Minibinder variants against a bacterial YheU family protein

The target is a bacterial YheU family protein: MNGSREESAPPPPVEIPCDELSADALRGVVESFVLREGTDYGDREVPFEAKVEQVLRQLKRGEAQILFDPSTESVDVVVSRPAPRSGRHRGPG

The starting minibinder, and first parent: PNVIPRIELIEKPDSVTAIATGELRGIEIREVVTVDGDDPEELLEKAYGVAAIAFRYAVRRLARRLAQ

Predicted structure:
């Protein structure tokens, strides 16, 4: 008997720690994100390169995270708060 | 451009390293990604996926720079 039911659930997004990417790859991810998202923000004087550097800074400070969605094969940068190092569920279940 | 990487995996008890290599217009692209964790099956899948992502976006960046 199978020890557990290996459910074929949709794959969850994959968090990519920015420290595990080369500088070229990291910039490529961030550039692709800014190109996809940046036209929606009304930053009047922020050039493309400055937006990229801002996102890079946020990622390196832990204020944002890179998520790859295998189902859409797309990369998202999600802004996160500086949270305690807590990976456990806190809810009553 | 479509550049298909060759991806090699190096497994260790608490980490997997994936190495994605290829070329674009004679310029070598090599992305090395190491992921750490407790679940070997998830490490393999994550390392492969992250290396493929890293390679893809490094290629996109290089292609963008060459086009300018």
């Amino acid at each position: 008997m199978n020890g557990s039911r290996e459910e074929s659930a949709p794959p969850p997004p994959v968090e990519i720690p920015c420290d595990e990417l080369s500088a070229d790859a990291l910039r490529g991810v961030v550039e692709s994100f800014v190109l996809r998202e940046g036209t929606d923000y009304g930053d009047r004087e922020v050039p493309f390169e400055a937006k990229v550097e801002q996102v890079l800074r946020q990622l390196k400070r832990g204020e944002a995270q890179i998520l790859f969605d295998p189902s859409t094969e797309s990369v998202d940068v999600v802004v996160s708060r500086p949270a305690p190092r807590s990976g456990r569920h806190r809810g009553p279940g | 451009p479509n550049v298909i990487p060759r991806i090699e995996l190096i497994e260790k008890p608490d980490s997997v390293t994936a190495i994605a290599t290829g070329e674009l217009r004679g310029i070598e692209i090599r992305e090395v990604v190491t992921v750490d964790g407790d679940d070997p099956e998830e490490l393999l899948e994550k390392a492969y996926g992250v290396a493929a992502i890293a390679f893809r976006y490094a290629v996109r960046r290089l292609a963008r720079r060459l086009a300018q």

All structures here are computed, and statements about binding describe how good the predicted interface is, with no experiment behind them.

Glu31Phe, in the binder's third strand, scores far below the parent in predicted binding. The glutamate has no consistent contact with the target, yet with phenylalanine the binder cannot be placed reliably. A bulky, nonpolar ring may suit this site poorly, though no lost contact explains the drop.

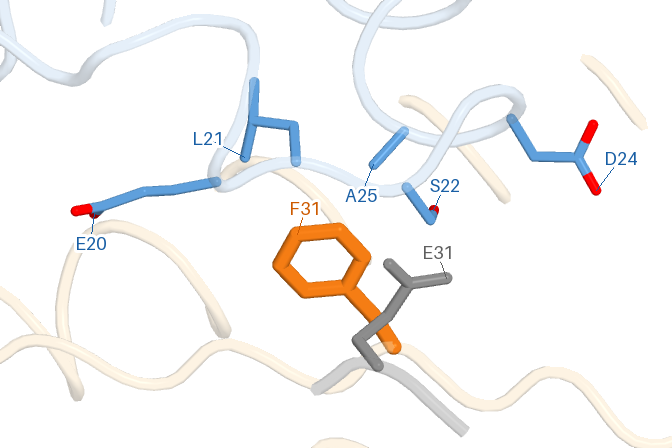
Glu31Phe, with the old side chain in gray, the new one in orange, and target residues including Leu21, Asp24 and Ala25 in blue. Only one of the repeated predictions is pictured each time, with dashes for its possible hydrogen bonds; the text follows the consensus of the predictions, so the two can differ.

Tyr57Phe, in the binder's helix, leaves predicted binding about the same, and the parent stays. Tyrosine lies against Gly28, Val29 and Ser32 on a target helix. Phenylalanine keeps the first two and trades Ser32 for Ala25, while binder Arg61 gains a salt bridge to target Asp24. The hydroxyl appears dispensable as long as a ring covers this patch.

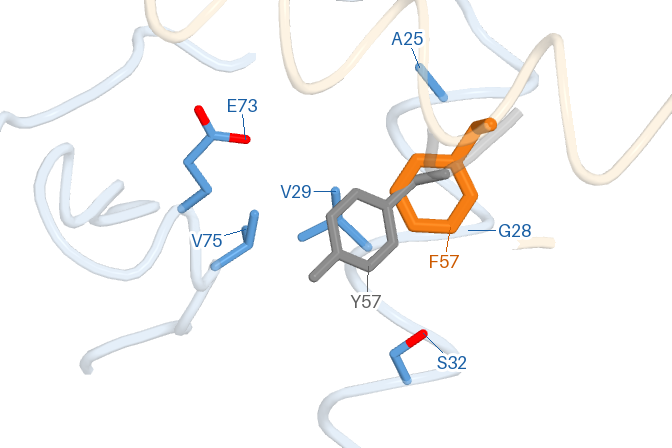
Tyr57Phe with target Ala25, Gly28, Val29 and Ser32.

Ala58Lys, at the next helix position, comes out level with the parent and is not kept. Neither side chain engages the target steadily, so the added positive charge seems to find no partner.

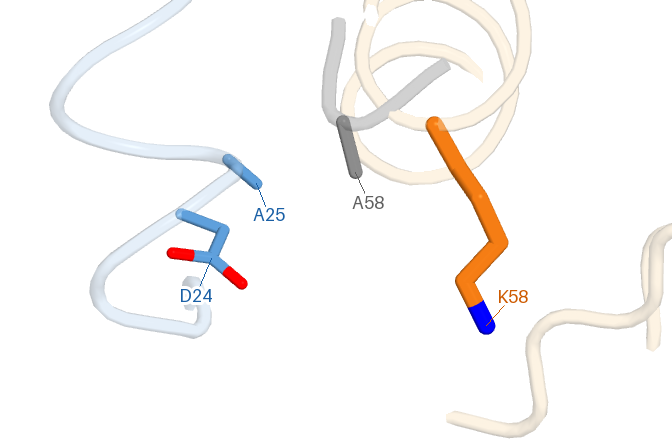
Ala58Lys with target Asp24 and Ala25.

With Val33Leu, in the third strand, predicted binding is again essentially unchanged. Valine makes no lasting contact, and the longer leucine only grazes target Glu20, apparently too lightly to matter. The parent keeps valine.

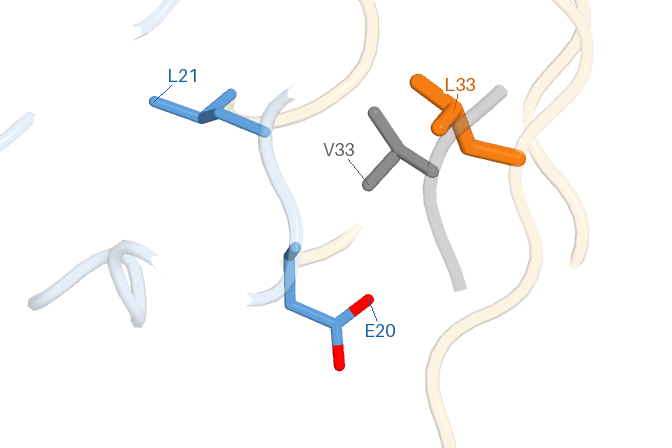
Val33Leu with target Glu20 and Leu21.

The neighboring change Thr34Tyr also scores about even with the parent and is set aside. Threonine and tyrosine both just brush target Glu20, so the larger ring adds little interface. The salt bridge from binder Arg61 to target Asp24 appears here too, without a net benefit.

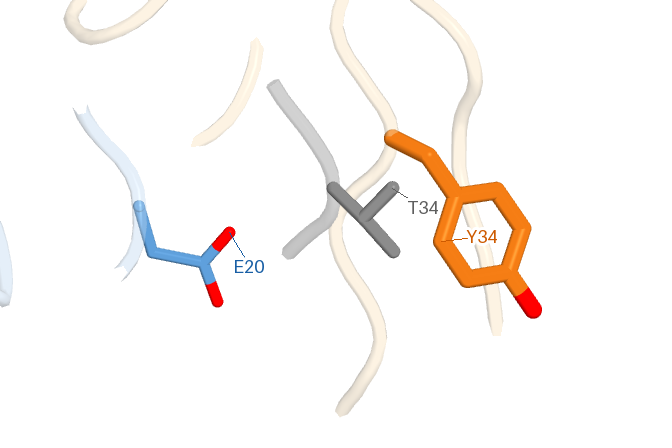
Thr34Tyr with target Glu20.

The helix variant Ala54Val is expected to be a weaker binder than the parent. Alanine has no steady partner on the target, and valine leaves the binding arrangement uncertain. Its branched side chain may need more room than is available, and valine is also less favorable in helices.

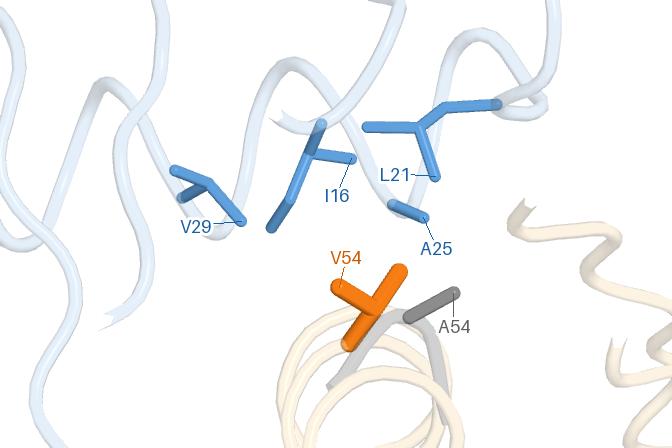
Ala54Val with target Ile16, Leu21, Ala25 and Val29.

Glu31Asp, back on the third strand, makes no real difference to the prediction, so glutamate stays. Neither acid holds a target contact, although binder Arg61 again pairs with target Asp24. Shortening this side chain while preserving its charge seems to be tolerated.

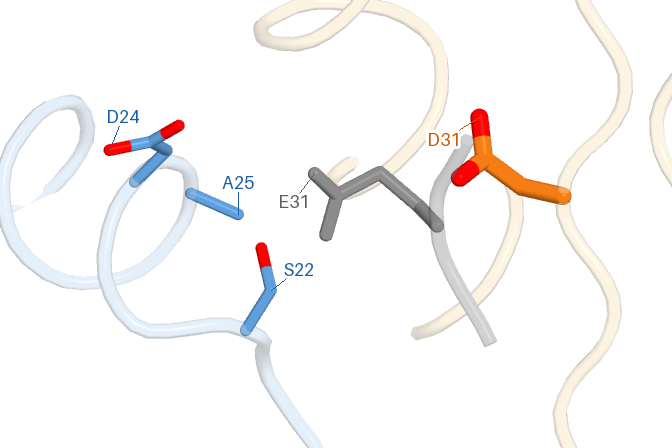
Glu31Asp with target Ser22, Asp24 and Ala25.

Predicted binding is much weaker with Tyr57Leu. Where the parent's ring rests on target Gly28, Val29 and Ser32, the leucine variant has no dependable docked position. Hydrophobicity alone seems insufficient: a flat ring probably fits the shallow surface around a helical glycine better than a branched chain does.

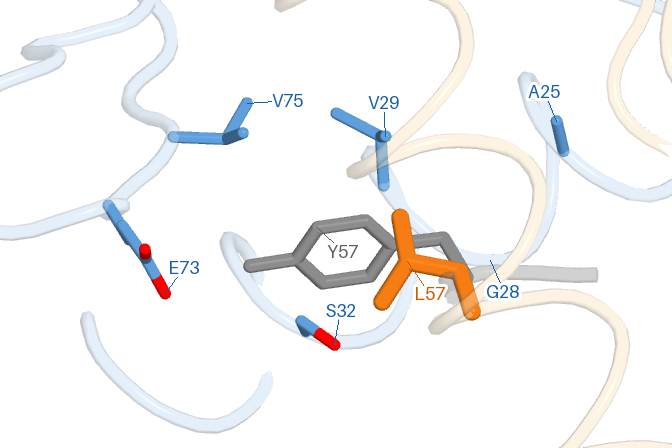
Tyr57Leu with target Gly28, Val29 and Ser32.

Tyr57His scores on a par with the parent and is not adopted. Histidine rests on target Ala25 in place of the residues that tyrosine covers. That a smaller, more polar ring serves where leucine does not supports the idea that aromatic shape matters here.

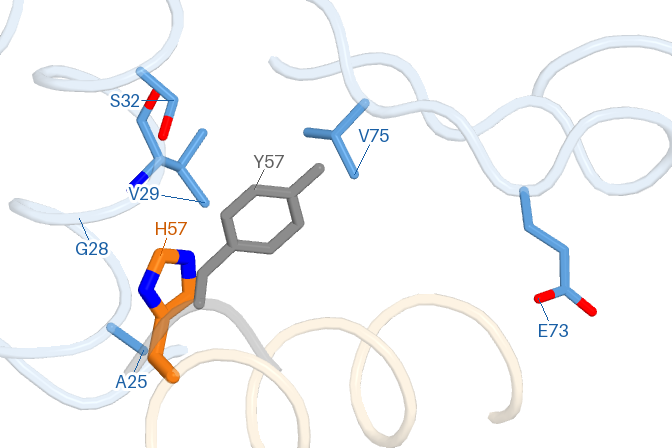
Tyr57His with target Ala25, Gly28, Val29 and Ser32.

Ala54Leu comes out far behind in the prediction. The alanine has no regular target contact to lose, but with leucine the complex cannot be modelled with confidence. Because leucine is comfortable in helices, crowding is a likelier explanation than helix preference for both changes at this position.

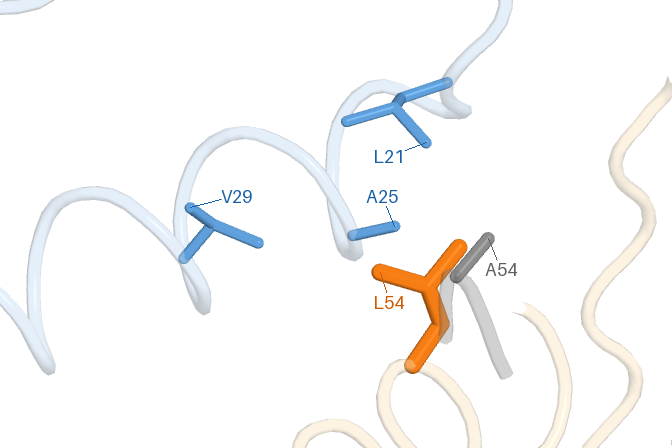
Ala54Leu with target Leu21, Ala25 and Val29.

Glu31Ser weakens predicted binding. The small, neutral serine replaces an acid with no stable target contact, and the binder's placement becomes uncertain. Since aspartate is tolerated while serine and phenylalanine are not, negative charge may matter at this strand position, though the contacts do not show why.

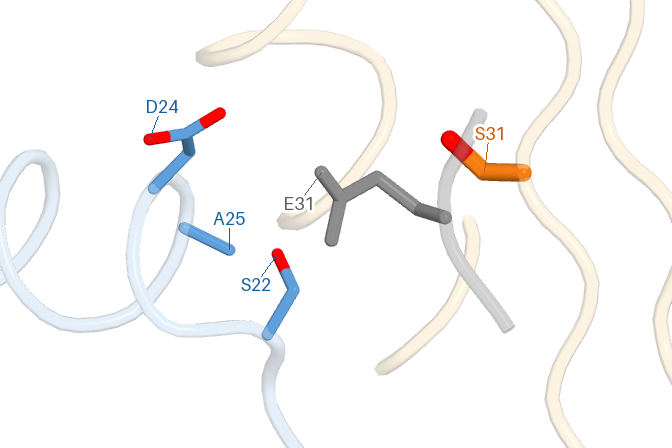
Glu31Ser with target Ser22, Asp24 and Ala25.

Glu45Tyr, early in the binder's helix, gives stronger predicted binding, and this variant becomes the parent. Glutamate has no steady contact there, whereas tyrosine lies against Pro11 and Val14 in a target loop. These nonpolar residues plausibly suit an aromatic ring better than a charged carboxylate, allowing the interface to extend.

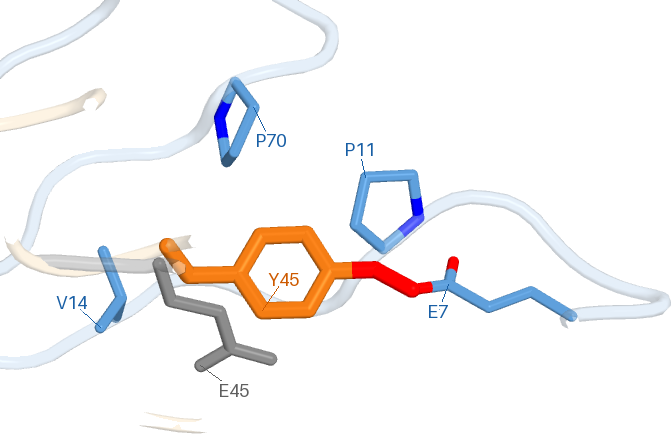
Glu45Tyr, with the old binder laid onto the new pose, and target Pro11, Val14 and Pro70.

Ala52Leu, in the middle of the helix, comes out ahead of this new parent in the prediction and is carried forward with Tyr45. Alanine touches target Phe68, while leucine reaches both Phe68 and Glu73 on the target's strands. Nearby, binder Tyr48 gains contact with Glu73, and binder Ile53 loses its contact with Phe68. The larger nonpolar side chain probably fills the space over the strands more completely.

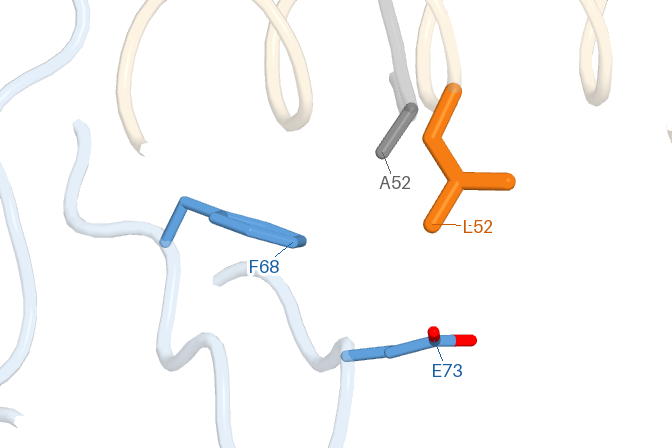
Ala52Leu with target Phe68 and Glu73.

Lys46His, also in the helix, scores below the parent that now carries Tyr45 and Leu52. Lysine lies against target Pro17. Histidine instead touches target Val14 and hydrogen bonds to Glu20, while binder Tyr45 loses its own contact with Val14. The new hydrogen bond apparently does not make up for the altered loop packing and the likely loss of positive charge.

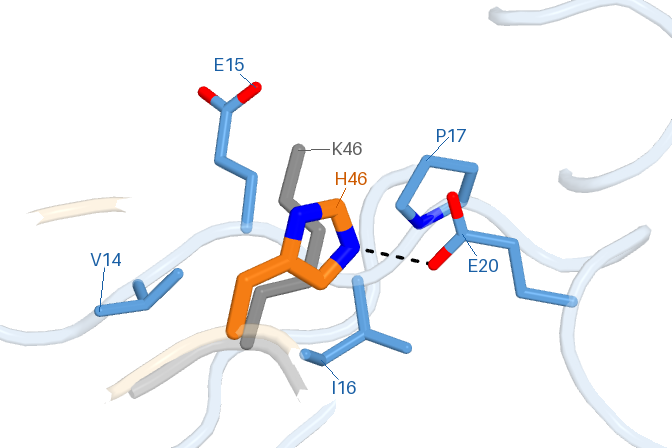
Lys46His with target Val14, Pro17 and Glu20.

The Lys46Tyr variant is expected to be a far weaker binder than the parent. Tyrosine keeps the contact with target Pro17 and adds Ile16 and Glu20, so the extent of contact does not explain the result. One possibility is that a bulky neutral ring shields the acidic Glu20 from water without offering a compensating charge.

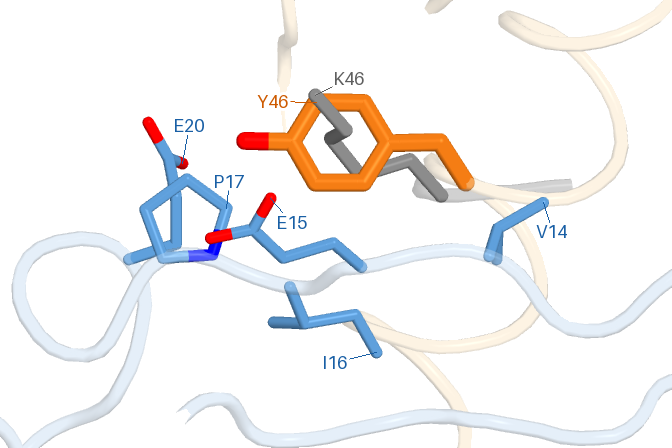
Lys46Tyr with target Ile16, Pro17 and Glu20.

With Lys46Arg, predicted binding is stronger, and the change is kept. Arginine preserves lysine's contact with target Pro17, and also lies along Glu20 and forms a salt bridge with it. Set beside histidine and tyrosine, this suggests that the site prefers a long, flexible, positively charged side chain that can reach the acid.

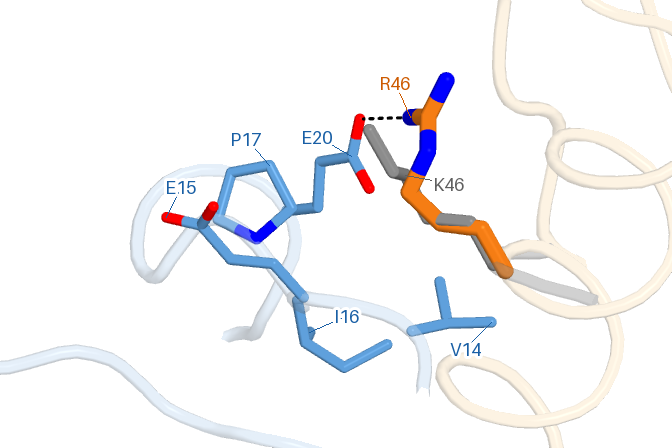
Lys46Arg with target Val14, Pro17 and Glu20.

The best design overall combines Glu45Tyr, Ala52Leu and Lys46Arg: PNVIPRIELIEKPDSVTAIATGELRGIEIREVVTVDGDDPEELLYRAYGVALIAFRYAVRRLARRLAQ

It scores far above the starting design in predicted binding, and its interface is modelled with confidence.

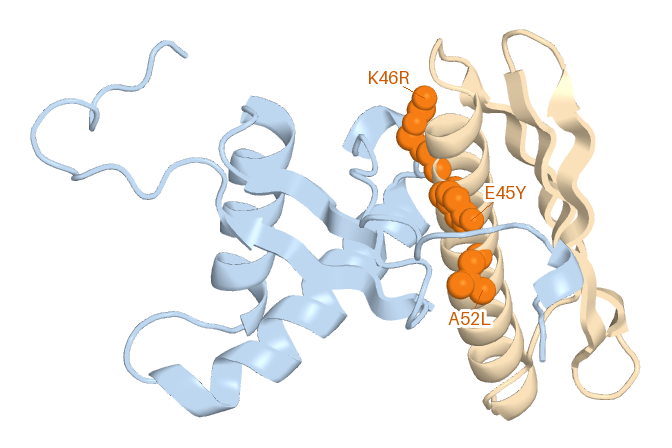
The whole final complex, with the target in pale blue, the binder in pale orange, and the changed side chains Tyr45, Arg46 and Leu52 as orange spheres.

The predictions favor a binder whose helix carries most of the interface. Early in that helix, they favor an aromatic residue at 45 against target Pro11, Val14 and Pro70, and arginine at 46 to lie on target Pro17 and pair with Glu20. In the middle, leucine at 52 and tyrosine at 48 cover target Phe68 and Glu73, with the tyrosine also hydrogen bonding to Glu73. Position 57 calls for an aromatic ring. In the final model its tyrosine covers target Ala25, Gly28 and Val29, and hydrogen bonds to Ser32 and the Gly28 backbone, although phenylalanine and histidine score about as well in the starting design.

Other binder residues support the modelled interface but are not varied here. Val35 touches target Glu20, Val50 meets Ile16 and Glu20, and Ile53 sits against Leu21 and Val75. Binder Arg56 hydrogen bonds to the backbone of target Glu73, and Arg61 forms a salt bridge with target Asp24.

The predictions disfavor leucine at binder position 57, histidine or tyrosine at 46, enlarging Ala54 to valine or leucine, and replacing the acid at 31 with serine or phenylalanine. Positions 31 and 54 show that a residue can matter to predicted binding without steadily touching the target.